# Reshaping a minibinder for a molybdopterin synthase sulfur carrier

The surface this binder covers is a largely hydrophobic patch of strands, bordered by loops and a glycine-rich tail. It belongs to the molybdopterin synthase sulfur carrier subunit from Planctomycetota. Every structure and outcome here is a computational prediction, not a measurement.

Target sequence: MKVRVLFFASVADAAGTRSLDAELGNRATVADLRRKLEKDRPRLAGRLGKCAAAVNTVVVSPARALADGDEVAFLPPVSGGAE

Starting 70-residue binder: SREEARRLVEAFANLVDYAFEEKYGSSRNSRGYRARAAQARSKLEQLVREGASLDRIHDAMDRFIEKLEQ

Here is the predicted structure of the unmutated complex.
């Protein structure tokens, strides 16, 4: 299946793009997508697990199953002191 | 497209609301950051109504996040 991925803020910088399309196996979850993206893009390693995720604008858990044509967005943690 | 822009802003706003509730939802100051988040959403939605490019909308989102992290 194919999904559209959107990256916000510093995670877009790490990804090198604001968006991309990702190919996934059947029954893939948001957690599976995170693992694939981190494997494919070393600068994302360790970052997506900390992000909040939304599927088709709805905030979801990492266990959310994905479907073909879904849009998955990632926002890094909002912190007053993270550096 | 305008529909792409609308989805982009909605996803961003929902994620920001979630992130703030997780960090500050039990705080007595939660009204302040909710008001700032609502203002940012309103500005972003205005950009969508005006037909702003996705690049301009992303730039506005980046500026908002930068202000929050000050």
């Amino acid at each position: 299946m194919k999904v559209r991925v959107l990256f916000f803020a510093s995670v877009a910088d790490a990804a090198g793009t604001r968006s991309l399309d990702a190919e996934l196996g059947n029954r893939a979850t948001v957690a599976d997508l995170r693992r694939k993206l981190e494997k494919d893009r070393p600068r994302l390693a360790g970052r997506l697990g900390k992000c909040a995720a939304a599927v088709n604008t709805v905030v979801v858990s990492p266990a959310r199953a994905l479907a073909d044509g879904d849009e998955v967005a990632f926002l890094p943690p909002v912190s007053g002191g993270a550096e | 497209s305008r529909e792409e822009a609308r989805r982009l802003v909605e996803a961003f706003a929902n994620l920001v609301d979630y992130a703030f509730e997780e960090k500050y939802g039990s705080s007595r100051n939660s009204r302040g950051y909710r008001a700032r988040a609502a203002q940012a959403r309103s500005k972003l939605e205005q950009l969508v109504r005006e037909g702003a490019s996705l690049d301009r909308i992303h730039d506005a989102m980046d500026r908002f996040i930068e202000k929050l992290e000050q």

Binder helix 1 lies across the strands, setting Leu15 among the target's Phe8, Ala52, Ala53, Ala54, Ala73 and Leu75. From helix 4, Asp55 and Asp59 form salt bridges with target Arg18.

Each round makes swaps in the incumbent, the best design so far, and is ranked against it. Residues belong to the binder unless marked as the target's.

## Round 1: Phe12Thr + Lys23Thr

With Phe12Thr + Lys23Thr, both in helix 1, the design ranks far lower. Phe12 rests against target Phe8 and Leu75, whereas threonine only grazes the former. Position 23 makes little contact either way, so losing the aromatic ring is the likelier cause.

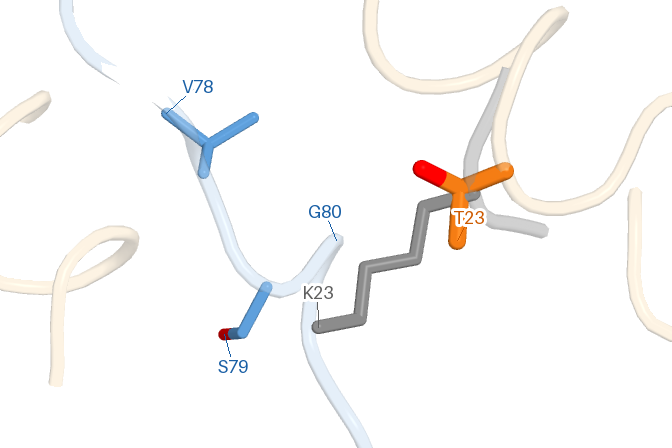
Lys23Thr beside target Val78, Ser79 and Gly80, with the old side chain gray, the new one orange and target residues blue. In every panel, a dashed line is a polar contact in that particular model; the text goes by what most predictions agree on, which may be fewer bonds.

## Round 2: Glu10Asp + Leu15Ile + Lys23Glu

Glu10Asp + Leu15Ile + Lys23Glu ranks far lower. In the incumbent, Glu10 leans on target Thr57 and Leu15 covers the strands. The variant cannot be placed reliably, so its contacts are unknown. Isoleucine, branching close to the backbone, may fit the patch poorly.

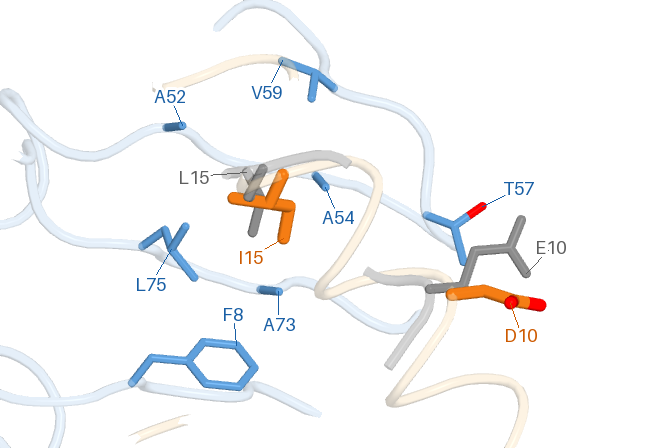
Leu15Ile and Glu10Asp near target Phe8, Thr57 and Leu75.

## Round 3: His58Phe + Glu69Gln

The ranking hardly moves with His58Phe + Glu69Gln in helix 4. Phenylalanine meets target Phe8 and Arg18 as histidine does, suggesting that either flat ring serves. Gln69, like the glutamate, only brushes the target's tail.

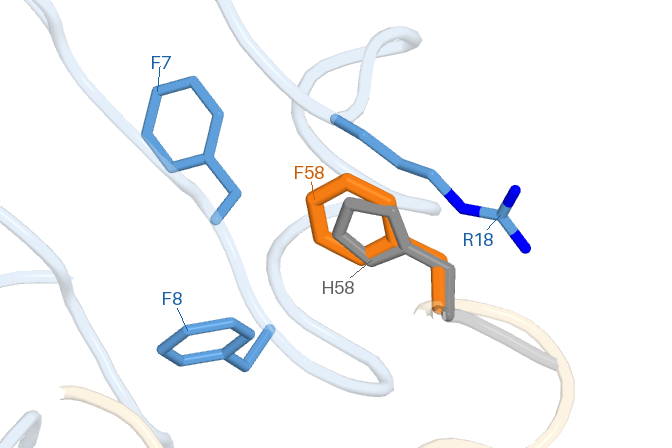
His58Phe beside target Phe7, Phe8 and Arg18.

## Round 4: Ala11Ile + Asp62Asn

Ala11Ile + Asp62Asn ranks lower. Isoleucine keeps alanine's contact with target Thr57 and adds target Phe8, while Asn62 gains a hydrogen bond to the backbone of target Ala9. However, Ala19 leaves target Val78 and His58 leaves target Phe8, perhaps because added bulk shifts the helices.

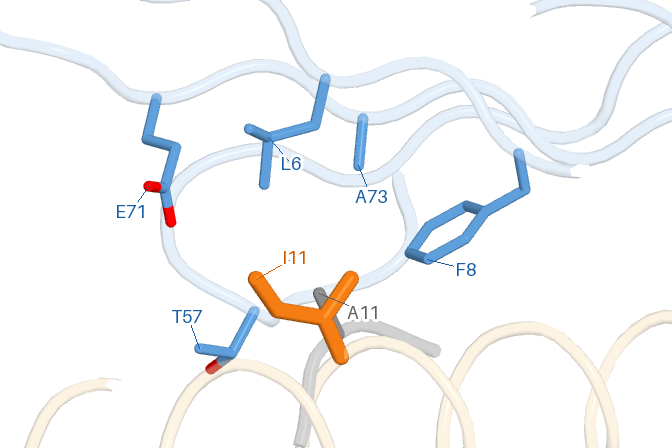
Ala11Ile among target Phe8, Thr57 and Ala73.

## Round 5: Lys23Ala

Lys23Ala ranks about level with the incumbent. Lysine skims target Val78, Ser79 and Gly80, and alanine skims only the first. The long, charged side chain appears to contribute little in this design.

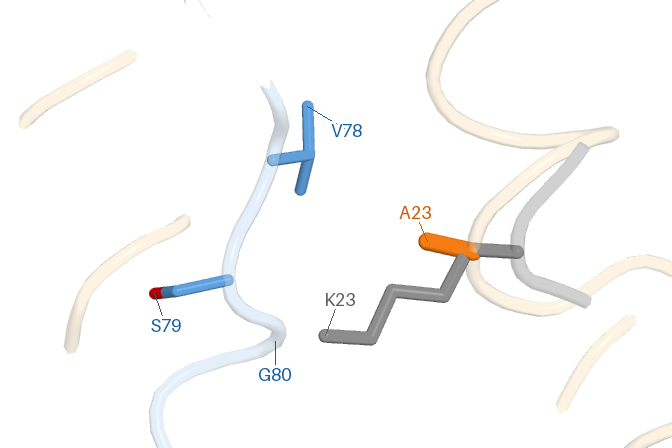
Lys23Ala next to target Val78, Ser79 and Gly80.

## Round 6: Ala11Tyr + Phe20Trp + Glu69Ala

The design carrying Ala11Tyr + Phe20Trp + Glu69Ala ranks lower. Tyr11 spreads over the strands and hydrogen-bonds to target Glu71, but Phe12 and Leu15 both come away from target Phe8. Trp20 loses phenylalanine's contact with target Val78, and Ala69 merely skirts the tail. Either larger ring could be disturbing the fit.

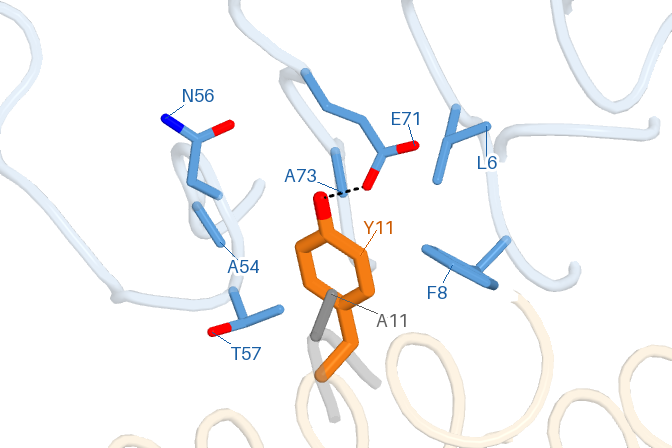
Ala11Tyr among target Leu6, Thr57, Glu71 and Ala73.

## Round 7: Lys23Arg + Glu69Gln

Lys23Arg + Glu69Gln leaves the rank essentially unchanged. Two glancing contacts become closer, with Arg23 against target Val78 and Gln69 against target Ser79. Simply touching more of the tail does not seem to be enough.

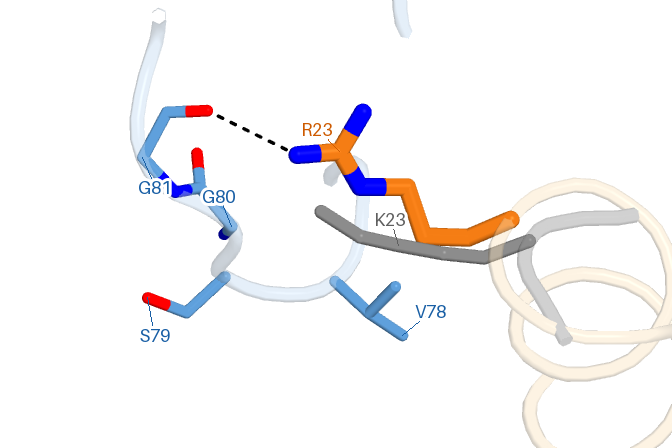
Lys23Arg alongside target Val78 through Gly81.

## Round 8: Tyr24Phe

Tyr24Phe, in helix 1, ranks about the same. Without its hydroxyl, the ring settles against target Gly80, which tyrosine only grazes. Glycine offers little surface to bury, which may be why nothing is gained.

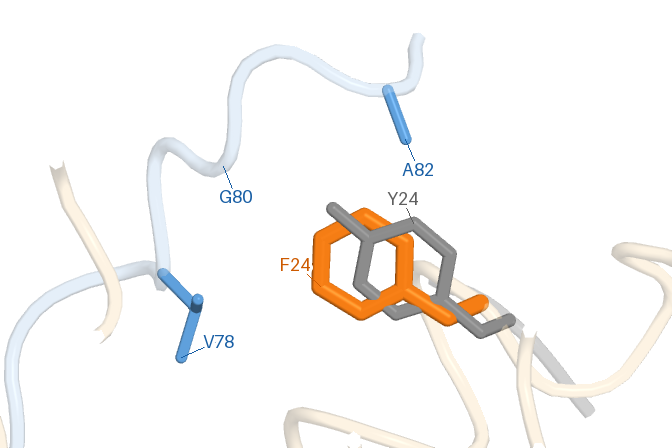
Tyr24Phe near target Val78, Gly80 and Ala82.

## Round 9: Ala11Gln + Tyr18Phe

After Ala11Gln + Tyr18Phe, the design ranks lower. Gln11 adds hydrogen bonds to target Glu71 and the backbone of target Thr57, while Phe18 keeps tyrosine's contacts with target Ala52 and Val59. The contacts offer no clear explanation, though stripping water from an amide can cost more than its new bonds repay.

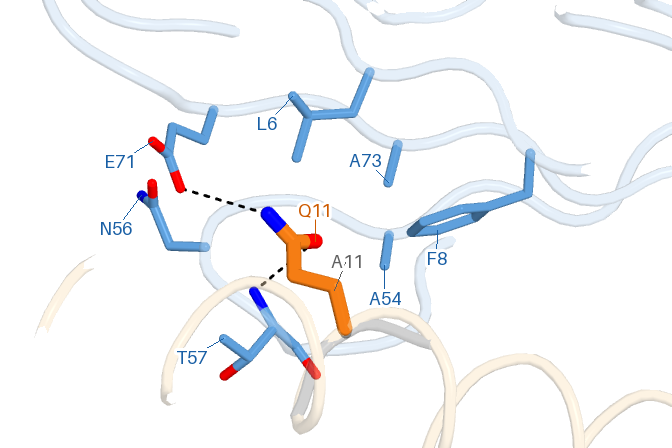
Ala11Gln beside target Thr57, Glu71 and Ala73.

## Round 10: Lys23Ala + His58Phe + Glu69Ala

Lys23Ala + His58Phe + Glu69Ala roughly ties with the incumbent. Phe58 preserves the contacts with target Phe8 and Arg18, and the alanines give up only faint, apparently dispensable touches on the tail.

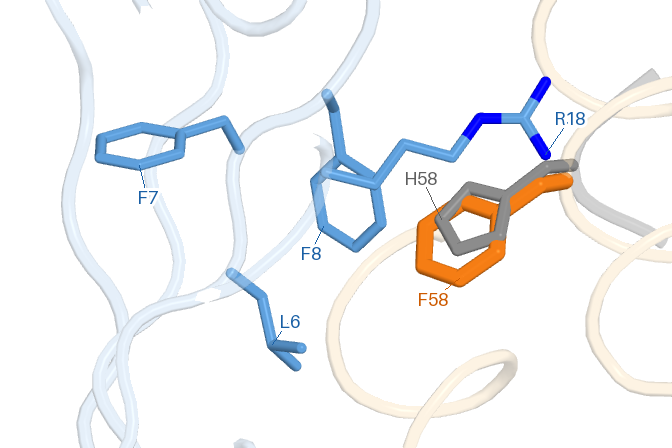
His58Phe with target Leu6, Phe7, Phe8 and Arg18.

## Round 11: Arg7Lys + Leu15Asn + Val16Phe

Arg7Lys + Leu15Asn + Val16Phe ranks far lower, and no dependable model of the complex emerges. Beforehand, Arg7 forms a salt bridge with target Glu71 and Val16 just reaches target Leu75. A polar asparagine facing the hydrophobic strands is a plausible culprit, but the swaps cannot be separated.

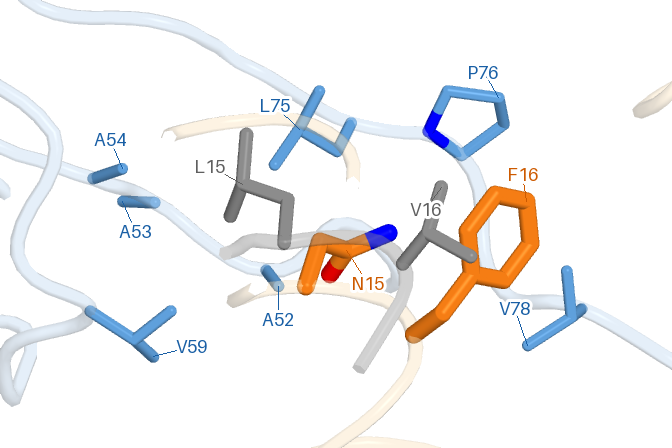
Leu15Asn and Val16Phe near target Ala52, Val59 and Leu75.

## Round 12: Ala11Thr + Asn14His + Tyr18Met

Together, Ala11Thr + Asn14His + Tyr18Met rank lower. Thr11 adds contact with target Phe8, and His14 retains asparagine's hydrogen bond to the backbone of target Thr57. Met18 loses target Ala52, and Ala19 loses target Val78. Crowding at position 11 or the missing ring at 18 could be responsible.

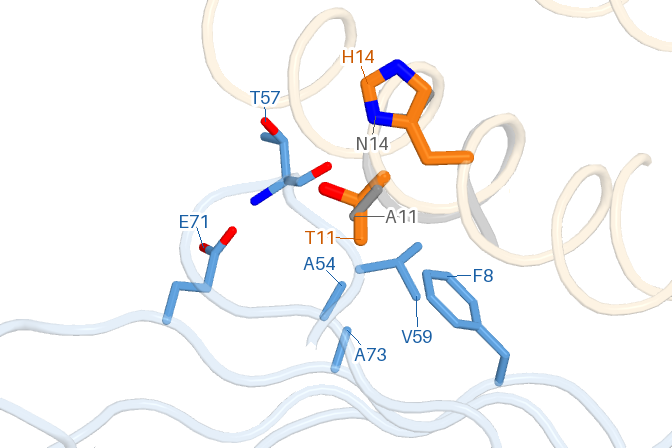
Ala11Thr and Asn14His beside target Phe8, Thr57 and Val59.

## Round 13: Leu15Ser + His58Trp

The Leu15Ser + His58Trp variant ranks far lower. Of leucine's partners, serine keeps only target Leu75. Trp58 extends histidine's reach to target Leu6 and Phe7, but this probably cannot make up for uncovering the hydrophobic center.

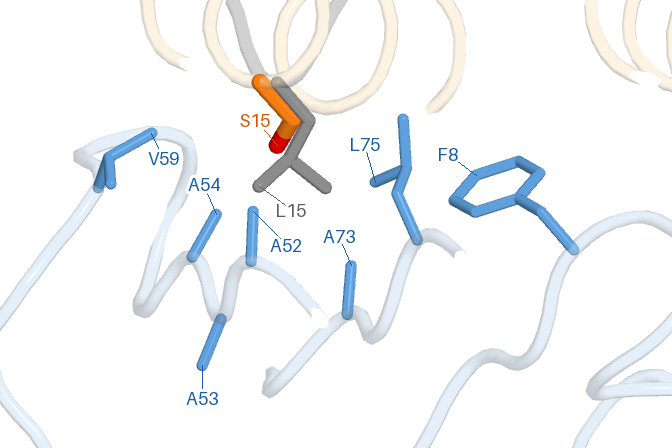
Leu15Ser facing target Phe8, Ala54 and Leu75.

## Round 14: Arg56Glu + Glu69Asn

Arg56Glu + Glu69Asn ranks higher, and both helix 4 swaps enter the incumbent. Asn69 hydrogen-bonds to target Ser79, which glutamate only brushes, so the shorter amide may suit the tail's geometry. Position 56 has no lasting target contact before or after, though its charge reversal could also contribute.

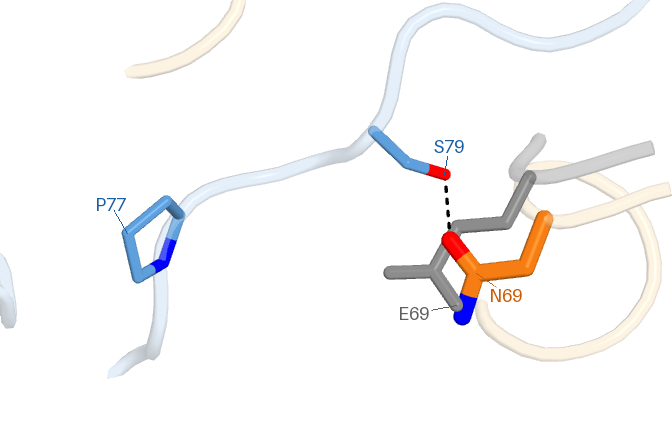
Glu69Asn beside target Pro77 and Ser79.

## Round 15: Leu15Lys

Against the new incumbent, Leu15Lys ranks far lower. Leucine covers the strand patch, now including target Val59, whereas the lysine variant has no trustworthy placement. Burying a charge among nonpolar side chains is presumably too costly.

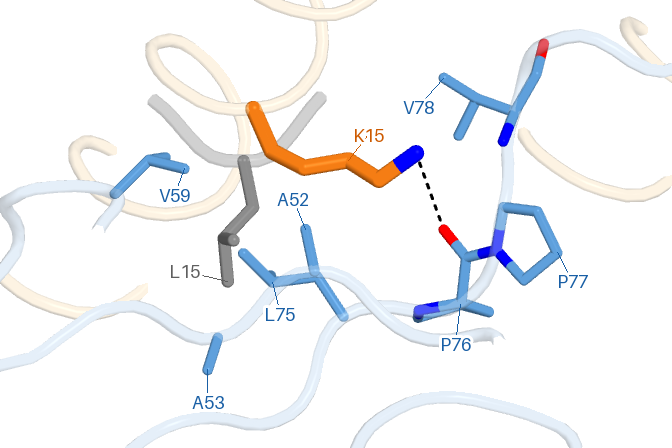
Leu15Lys near target Ala52, Val59 and Leu75.

## Round 16: Glu10Arg + Ala37Leu + His58Phe

With Glu10Arg + Ala37Leu + His58Phe, the design ranks higher and becomes the incumbent. Position 10 still leans on target Thr57, position 58 still meets target Phe8 and Arg18, and position 37 in helix 3 stays off the interface. Val16 replaces Phe12 against target Leu75. These contacts leave the gain unexplained, although earlier ties involving His58Phe point tentatively to the other swaps.

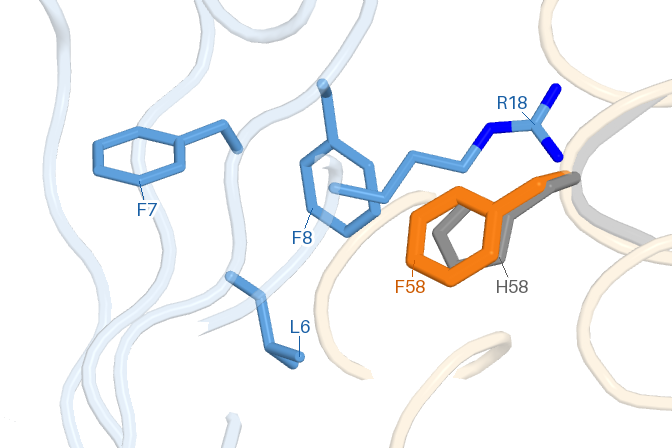
His58Phe next to target Phe8 and Arg18.

## Round 17: Leu15Ala

Leu15Ala ranks far lower, leaving the binder's position uncertain. Alanine is nonpolar and favors helices, so the likely problem is size: a methyl group cannot span the patch from target Phe8 to target Val59.

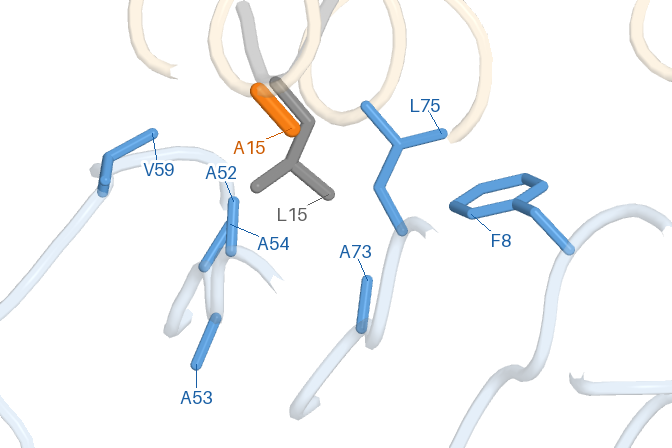
Leu15Ala facing target Phe8, Val59 and Leu75.

## Round 18: Leu15Met

The design ranks lower with Leu15Met. Methionine retains most of leucine's partners but misses target Val59, and Tyr18 slips off target Ala52. A flexible, unbranched chain seems to fill this space less well than leucine's forked tip.

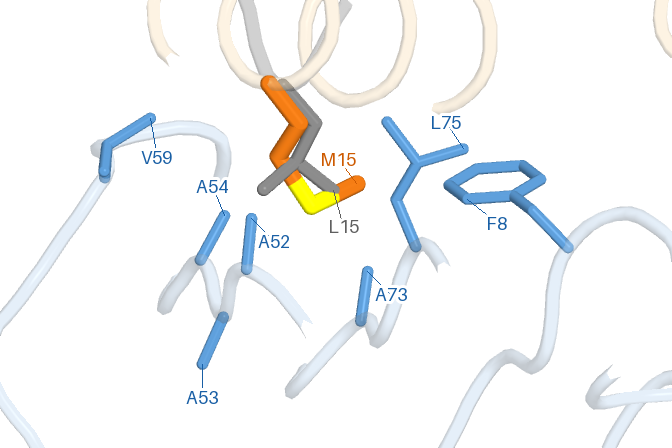
Leu15Met among target Phe8, Ala52, Val59 and Leu75.

## Round 19: Arg34Leu

Arg34Leu ranks higher and is kept. Neither side chain at this helix 3 position makes steady contact with the target, so the interface does not explain the result. An effect on the binder's own fold is one possibility.

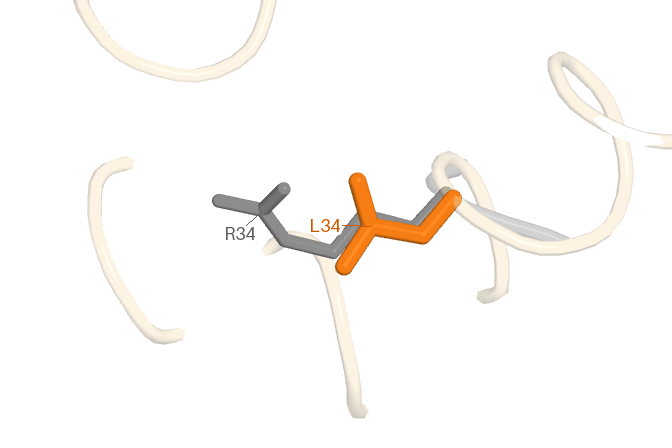
Arg34Leu, with no target residue close enough to draw.

## The resulting design

The best design carries Glu10Arg + Arg34Leu + Ala37Leu + Arg56Glu + His58Phe + Glu69Asn. It ranks far higher than the start, and its interface is predicted with confidence.

Final sequence: SREEARRLVRAFANLVDYAFEEKYGSSRNSRGYLARLAQARSKLEQLVREGASLDEIFDAMDRFIEKLNQ

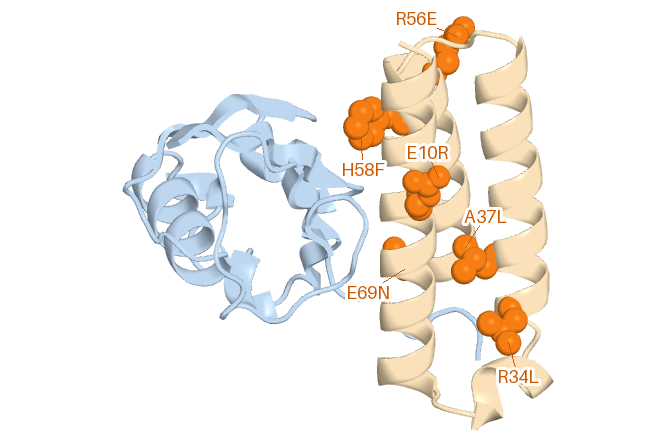
The final complex, with the target pale blue, the binder pale orange and side chains that differ from the start as orange spheres.

## What this target wants from a binder

Above all, the predictions favor leucine at position 15, against the target's hydrophobic strands. Methionine falls short, and alanine and lysine fall much further. Around it, the favored design puts Leu8, Phe12, Met61 and a ring at 58 on target Phe8, Tyr18 on target Ala52 and Val59, and Ala19 and Phe20 on target Val78.

At the rim, the models favor polar partners: Arg7 for target Glu71, Asn14 for the backbone of target Thr57, aspartates at 55, 59 and 62 for target Arg18, and Asn69 for target Ser79. Position 23 accepts alanine or arginine, and positions off the interface, such as 34, can matter too.

The predictions argue against small or polar residues at 15. More tentatively, since these swaps always come with others, they discourage removing the ring at 12 or enlarging Ala11, even when the larger side chain adds contacts.